# Editing a minibinder against an SCP domain-containing protein

The surface covered by this 89-residue minibinder centred on a strand of its target, an SCP domain-containing protein, flanked by helices and loops bearing both hydrophobic and charged side chains. All structures and changes in binding described here came from computation, not measurement.

Target sequence: MSCKKGTDDSPGTNDPPVLSTATNINNETLLKLVNDTRLAGCNCGTTVMPPFGALAWSPNLGAAAIGHSKYMASIKTLTHTSANGDNVGARVKATGYNWTSVGENTAVGQSTEVQVFNDWIKSEDHCKNIMNANFKEMGAAKTDNYWVQVFAAK

Starting binder: QRASASSQPYFKPPHRALWNIFEIIAKNGIGMIGFQDAGAGYDALRDPEAAERFLRRLEREIDEVVPDEELRRRLHEGVEELRRALEEQ

Co-folded model of the target and the binder:
Amino acid sequence: MSCKKGTDDSPGTNDPPVLSTATNINNETLLKLVNDTRLAGCNCGTTVMPPFGALAWSPNLGAAAIGHSKYMASIKTLTHTSANGDNVGARVKATGYNWTSVGENTAVGQSTEVQVFNDWIKSEDHCKNIMNANFKEMGAAKTDNYWVQVFAAK
Amino acid sequence: QRASASSQPYFKPPHRALWNIFEIIAKNGIGMIGFQDAGAGYDALRDPEAAERFLRRLEREIDEVVPDEELRRRLHEGVEELRRALEEQ
Repeated sequence: MSCKKGTDDSPGTNDPPVLSTATNINNETLLKLVNDTRLAGCNCGTTVMPPFGALAWSPNLGAAAIGHSKYMASIKTLTHTSANGDNVGARVKATGYNWTSVGENTAVGQSTEVQVFNDWIKSEDHCKNIMNANFKEMGAAKTDNYWVQVFAAK
Repeated sequence: QRASASSQPYFKPPHRALWNIFEIIAKNGIGMIGFQDAGAGYDALRDPEAAERFLRRLEREIDEVVPDEELRRRLHEGVEELRRALEEQ
């Protein structure tokens, strides 16, 4: 019925260092919040989303998220549109990722991965992106207080 | 905290058509059609023979487990849209 809420009690992990410092988030923390909810299922608004498979992190999607978070921070505006008119699909393709499906969540003002995840999952449309069974991979990033989360499948 | 915005997801047409079918199923409480792994359905669309097997299975499940005639008709229309999209890719 209701979606699993994230907590600040991140599971212990000894993951090796990744080039995630460019994303300015804890990639593993956000990915785990997403995957716990996908594996449990949840209701996105009135839409019942059954359990789905976990997403894998994609550096290409991370790169798209980094670029767009920097853009939004530079103009201090939430948008799904780049300065050149590109949408998330074009940004992801520019990294070399040839998607069959792609989606994007954005946010501004949240301080932690738990906060932004909980805000997204409470929103029907953001929740549907998180719970979309078509997606296989995720990336995300933050610049200043602007967050981008990108989903895709090849 | 602060504001957020989502985009509607972008799909290649076959994946969009299947997404629409699953939305109808979910909104009408038809969780027992045997689609416990919706990801397998999307994966099947990447291979023409697997896609046809999946579509035939989906049609059988619709006929077998969806009692409402109007809802069955809507779901079959979705399957035909999915077939057309697969033929066009």

The binder's strand formed backbone hydrogen bonds with target V102, E104 and T106, while its helices supplied salt bridges from E23 to target K128 and from D43 to target K136. Each mutant was made from, and compared with, the best binder so far, called the parent sequence.

## H15L/R46D

Predicted affinity following H15L/R46D turned out lower, and the parent sequence stayed. In the binder's first helix, H15 had grazed target T100 and N134; in the second, R46 had hydrogen-bonded to target T100 and the K154 backbone. The mutant could not be placed reliably. Aspartate cannot replace arginine as a hydrogen-bond donor, a possible cause, though neither edit was isolated.

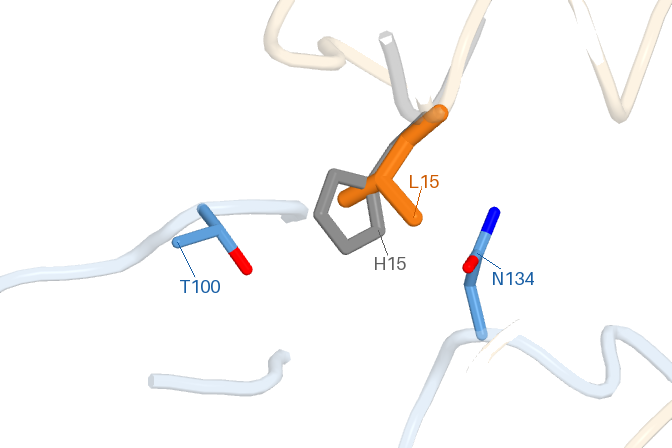
H15L beside target T100 and N134, with the old side chain gray, the new one orange and target residues blue. Only one of the repeated predictions is pictured each time, with dashes for its possible hydrogen bonds; the description keeps to bonds found in a majority of the models.

## P9I/G29R

The P9I/G29R substitutions enhanced predicted affinity and were carried forward. In the binder's strand, P9 had made only glancing contacts, whereas I9 packed against target G103 and F135. Binder loop residue G29 had lacked a steady partner, but R29 reached target V48. Isoleucine suits a strand better than proline and adds hydrophobic surface, although either edit could have supplied the gain.

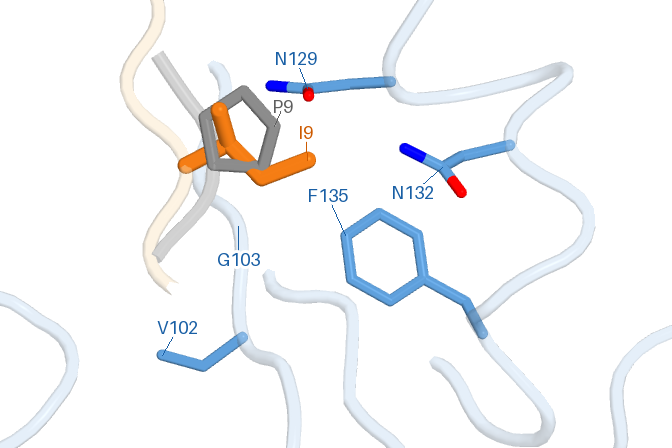
P9I among target V102, G103, N129, N132 and F135.

## I9F/D43E

Mutant I9F/D43E, modelled against the target, showed a large loss in affinity and was dropped. Binder I9 had rested against target G103 and F135, and binder D43 had paired with target K136; the mutant had no dependable bound structure. Phenylalanine may have been too bulky, or the longer glutamate may have misaligned the salt bridge despite keeping its charge.

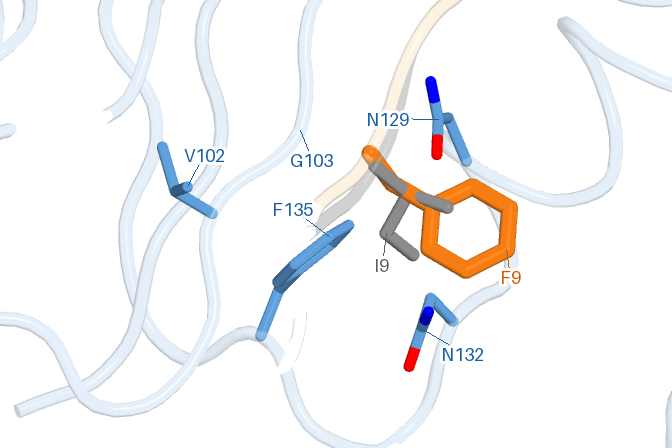
I9F among target V102, G103, N129, N132 and F135.

## F35L

In comparison to the parent sequence, the binder carrying F35L showed essentially no change in predicted affinity and was not kept. Binder loop residue F35 had covered target P50 and F52. Leucine retained only P50, and binder R29 lost target V48, suggesting that these contacts were dispensable in this background.

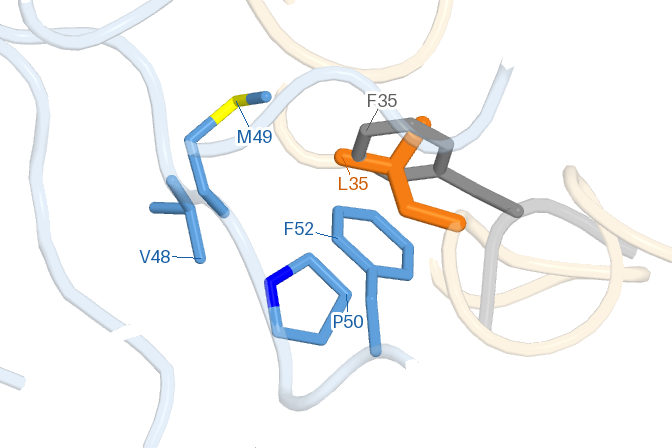
F35L beside target V48, M49, P50 and F52.

## A3K/Q8L

Computed affinity following A3K/Q8L turned out far lower, so both edits were discarded. Binder A3 had leaned on target V108, while Q8, in the strand, had packed against target H80 and made backbone hydrogen bonds to E104 and N129. No reliable complex emerged. Either new side chain might have disturbed the strand pairing.

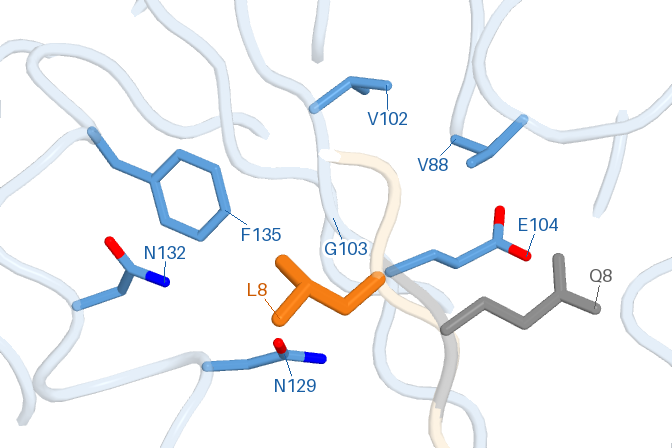
Q8L with target V88, V102, G103, E104, N129, N132 and F135.

## F35A

The F35A substitution was about neutral for predicted affinity, and the parent sequence stayed. Alanine only brushed target P50 and F52, where phenylalanine had packed. Contacts near the binder's N-terminus also shifted: R2 gained target G109 and Q110, while A5 lost target A107 and H126. The ring appeared unnecessary here, unless those shifts compensated for its removal.

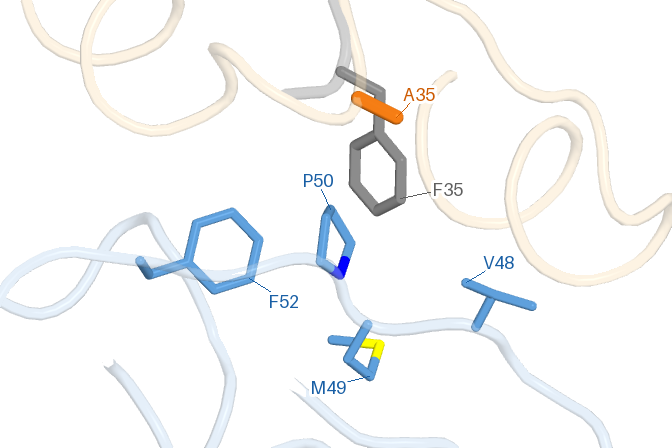
F35A beside target V48, M49, P50 and F52.

## E23T/R46D

Mutant E23T/R46D suffered a large predicted loss in affinity and was rejected. Binder E23 had formed a salt bridge with target K128, and binder R46 had bonded to the backbone of target K154. The mutant's placement was uncertain, but threonine lacks the charge for the former interaction and aspartate the donor for the latter. R46D's recurrence made it a suspect without proving it responsible.

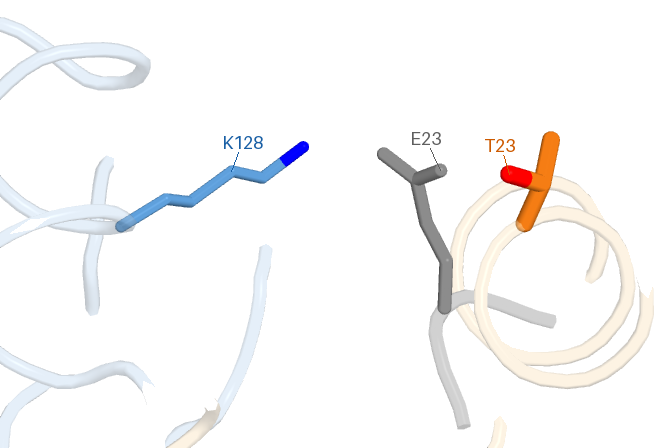
E23T near target K128, with the mutant laid onto the parent sequence's pose.

## S4A

Compared with the parent sequence, the binder carrying S4A gained predicted affinity and became the new parent. At the start of the binder's strand, serine had lightly touched target L78, A107 and V108; alanine made a backbone-to-backbone hydrogen bond with V108. A methyl group cannot form that bond itself, so it probably helped indirectly, letting the backbone settle beside these hydrophobic residues.

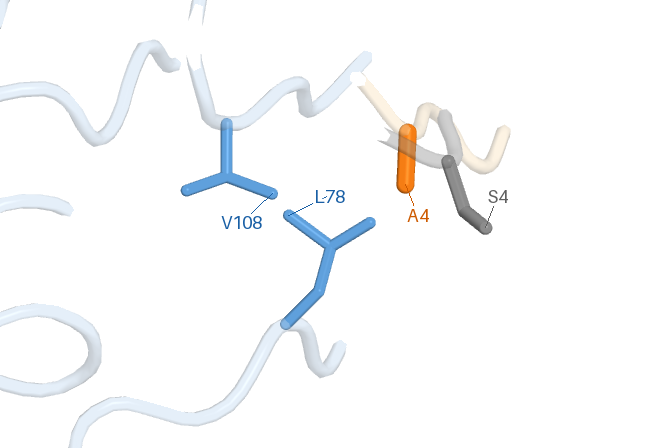
S4A beside target L78 and V108.

## A4E/S7L

Predicted affinity following A4E/S7L turned out far lower, and neither edit was kept. Binder E4 lost the backbone bond to target V108 and merely skimmed L78 and T106. Binder L7 kept its backbone bonds and added packing against target D125 and N129, but neighbouring binder Q8 lost its bond to N129. Extra side-chain contact apparently could not offset weaker backbone anchoring.

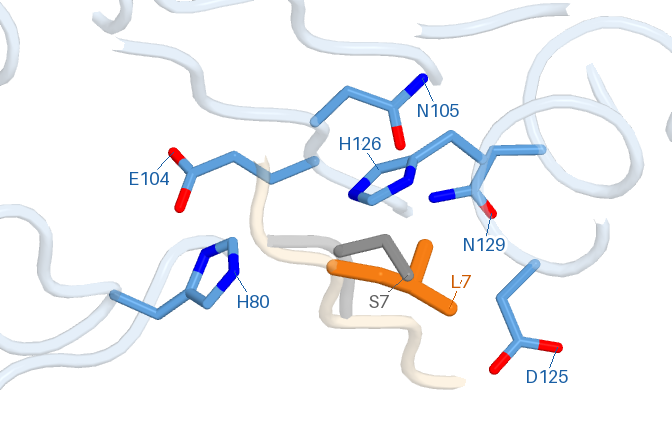
S7L among target H80, E104, N105, D125, H126 and N129.

## R16Q

The R16Q substitution reduced computed affinity and was dropped. Neither side chain at this position in the binder's first helix touched the target steadily. Elsewhere, binder F35 lost its packing against target P50, but the contacts offered no clear explanation.

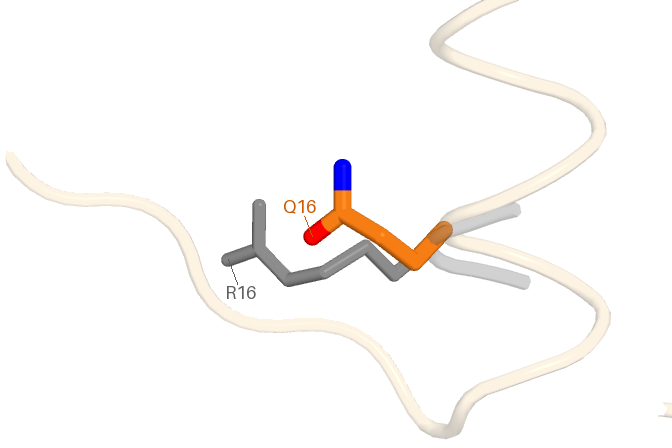
R16Q, with no target residue close enough to be drawn.

## A5L/H15Q

Mutant A5L/H15Q, modelled against the target, gained affinity and became the parent sequence. In the binder's strand, A5 had contacted target A107 and H126; leucine kept both and also reached D119 and W120. Binder Q15 retained histidine's packing against target T100 and added N134. Leucine plausibly filled space that alanine had left empty, though the two contributions were not separated.

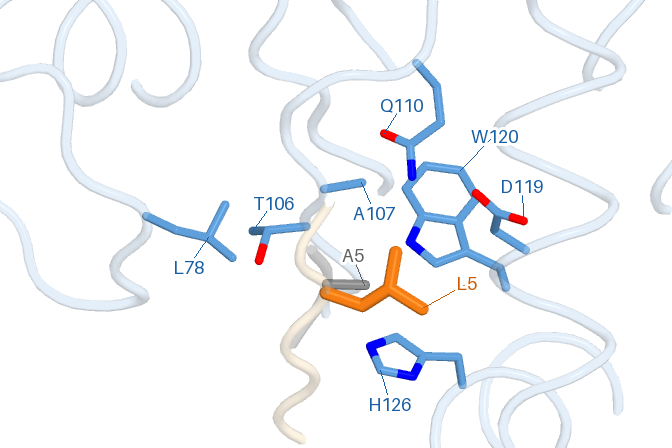
A5L among target L78, T106, A107, Q110, D119, W120 and H126.

## S7Y/Y42Q

Relative to the parent sequence, the binder carrying S7Y/Y42Q showed a large loss of predicted affinity and was discarded. Binder Y7 gained a hydrogen bond to target D125, but adjacent S6 lost its backbone bond to target H80. In the second helix, Q42 gave up tyrosine's packing against target A133 and bonded to T100. Crowding of the strand or loss of the ring at position 42 may have outweighed the new bonds.

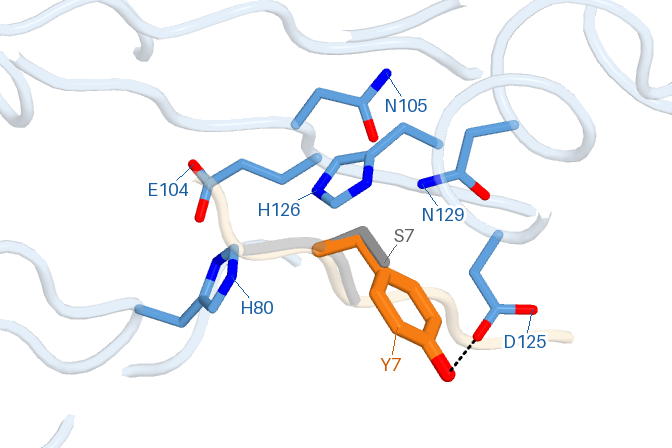
S7Y among target H80, E104, N105, D125, H126 and N129.

## K27G/G39A

Modelled affinity following K27G/G39A turned out lower, leaving the parent sequence in place. Glycine removed the positive charge that binder K27 had held near target K128. Binder G39 had grazed target A133 and K136, and alanine grazed only A133. Any relief from repulsion may have been outweighed by glycine loosening the first helix, or by a poor fit of alanine in the second.

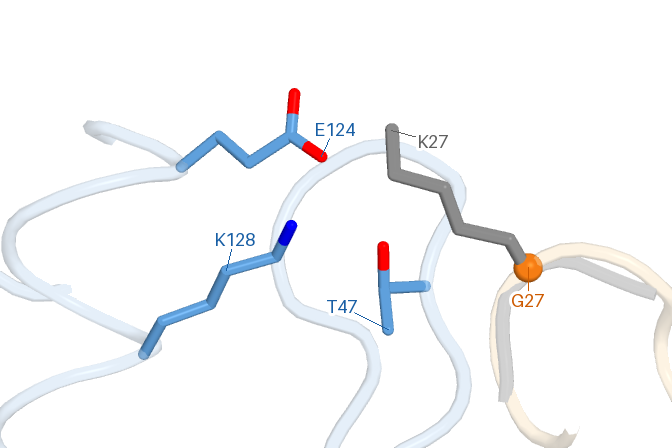
K27G near target T47, E124 and K128.

## Q15H/G39F

The Q15H/G39F substitutions sharply reduced predicted affinity and were rejected. Binder H15 contacted target T100 and N134 as glutamine had. Binder F39 made only slight contact with target F52, which binder F35 no longer covered. Since earlier parents had accommodated histidine, bulk at position 39 seemed the likelier problem, although it was not tested alone.

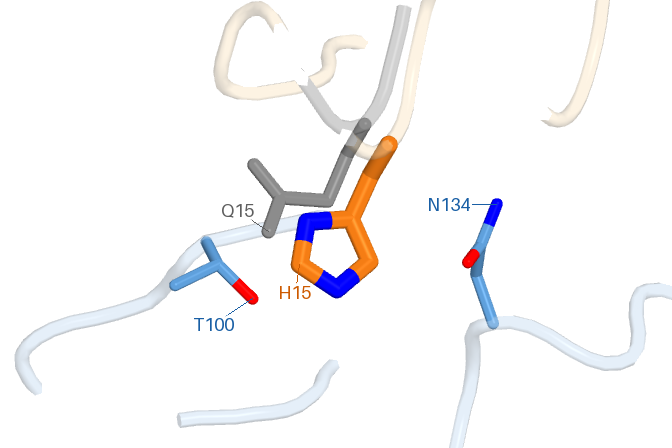
Q15H beside target T100 and N134.

## F35L in a later parent sequence

Mutant F35L, modelled in this newer background, lost affinity and was not kept. Leucine again held target P50 but not F52, and this time binder R29 lost a hydrogen bond to the backbone of target T46. The same edit had been neutral earlier, suggesting that this loop's contribution depended on the rest of the binder.

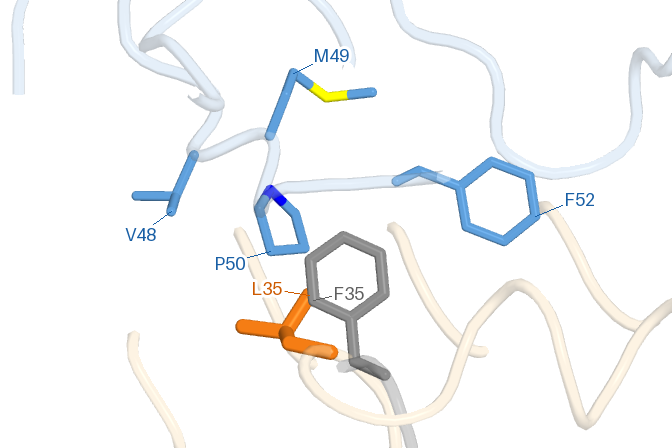
F35L beside target V48, M49, P50 and F52.

## Y42A

In comparison to the parent sequence, the binder carrying Y42A lost predicted affinity and was dropped. Tyrosine had lain against target A133 and N134, which alanine scarcely reached. Binder F11 gained contacts with target N132 and N134, but binder F35 lost target P50 and F52. This single edit suggested that the ring both supplied packing and helped position the nearby binder loop.

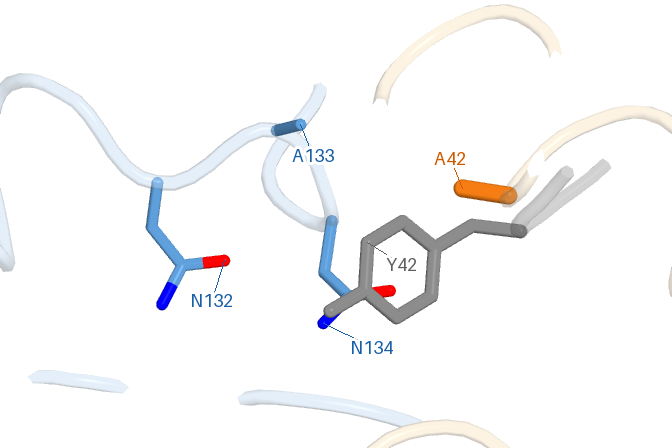
Y42A beside target N132, A133 and N134.

## G34L/R46K

Predicted affinity following G34L/R46K turned out higher, and both edits were kept. Binder loop position 34 had no steady target contact before or after. Binder K46 preserved arginine's positive charge and its bond to the backbone of target K154, but lost the bond to T100. These contacts did not explain the gain, and neither edit could be credited alone.

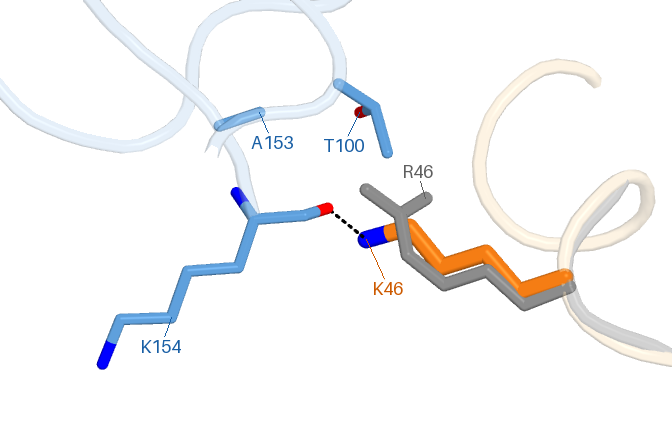
R46K near target T100, A153 and K154.

## The resulting design: S4A/A5L/P9I/H15Q/G29R/G34L/R46K

This combination was the best overall, with a confidently modelled interface and far better predicted binding than the starting design.

Final binder: QRAALSSQIYFKPPQRALWNIFEIIAKNRIGMILFQDAGAGYDALKDPEAAERFLRRLEREIDEVVPDEELRRRLHEGVEELRRALEEQ

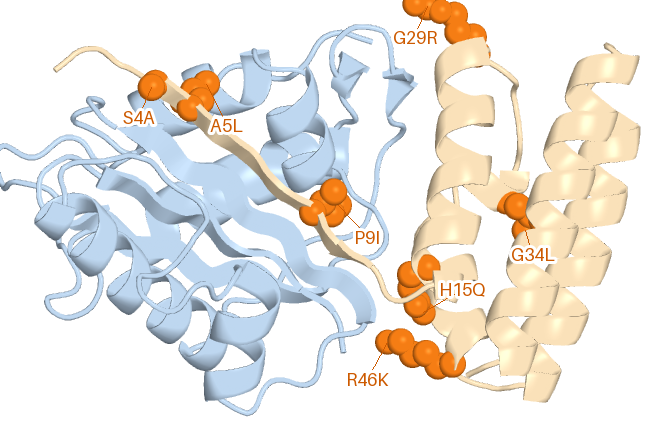
The whole final complex, with the target pale blue, the binder pale orange and side chains that differ from the start as orange spheres.

## What this target wants from a binder

The predictions favored a binder whose residues 4 to 12 paired backbone to backbone with the target strand from V108 to T100. Side-chain size appeared to matter along this stretch: alanine suited binder position 4, leucine at 5 reached target W120, and isoleucine at 9 met target F135. The best binder also kept a small S7, a polar Q8 and an aromatic Y10, the last never edited but packed against target V88 and W99.

Beyond the strand, the predictions favored tyrosine at binder position 42, against target A133 and N134, and a positively charged hydrogen-bond donor at 46. Acidic binder residues E23 and D43 remained opposite target K128 and K136. Phenylalanine was the safest choice at binder position 35, and arginine fared better than glutamine at 16 despite lacking a steady contact.

Choices to avoid in the binder included acids at 4 or 46, bulky residues at 7 or 39, phenylalanine at 9 and glycine at 27. Each appeared only in paired edits, so the predictions counted more firmly against those combinations than against any one residue.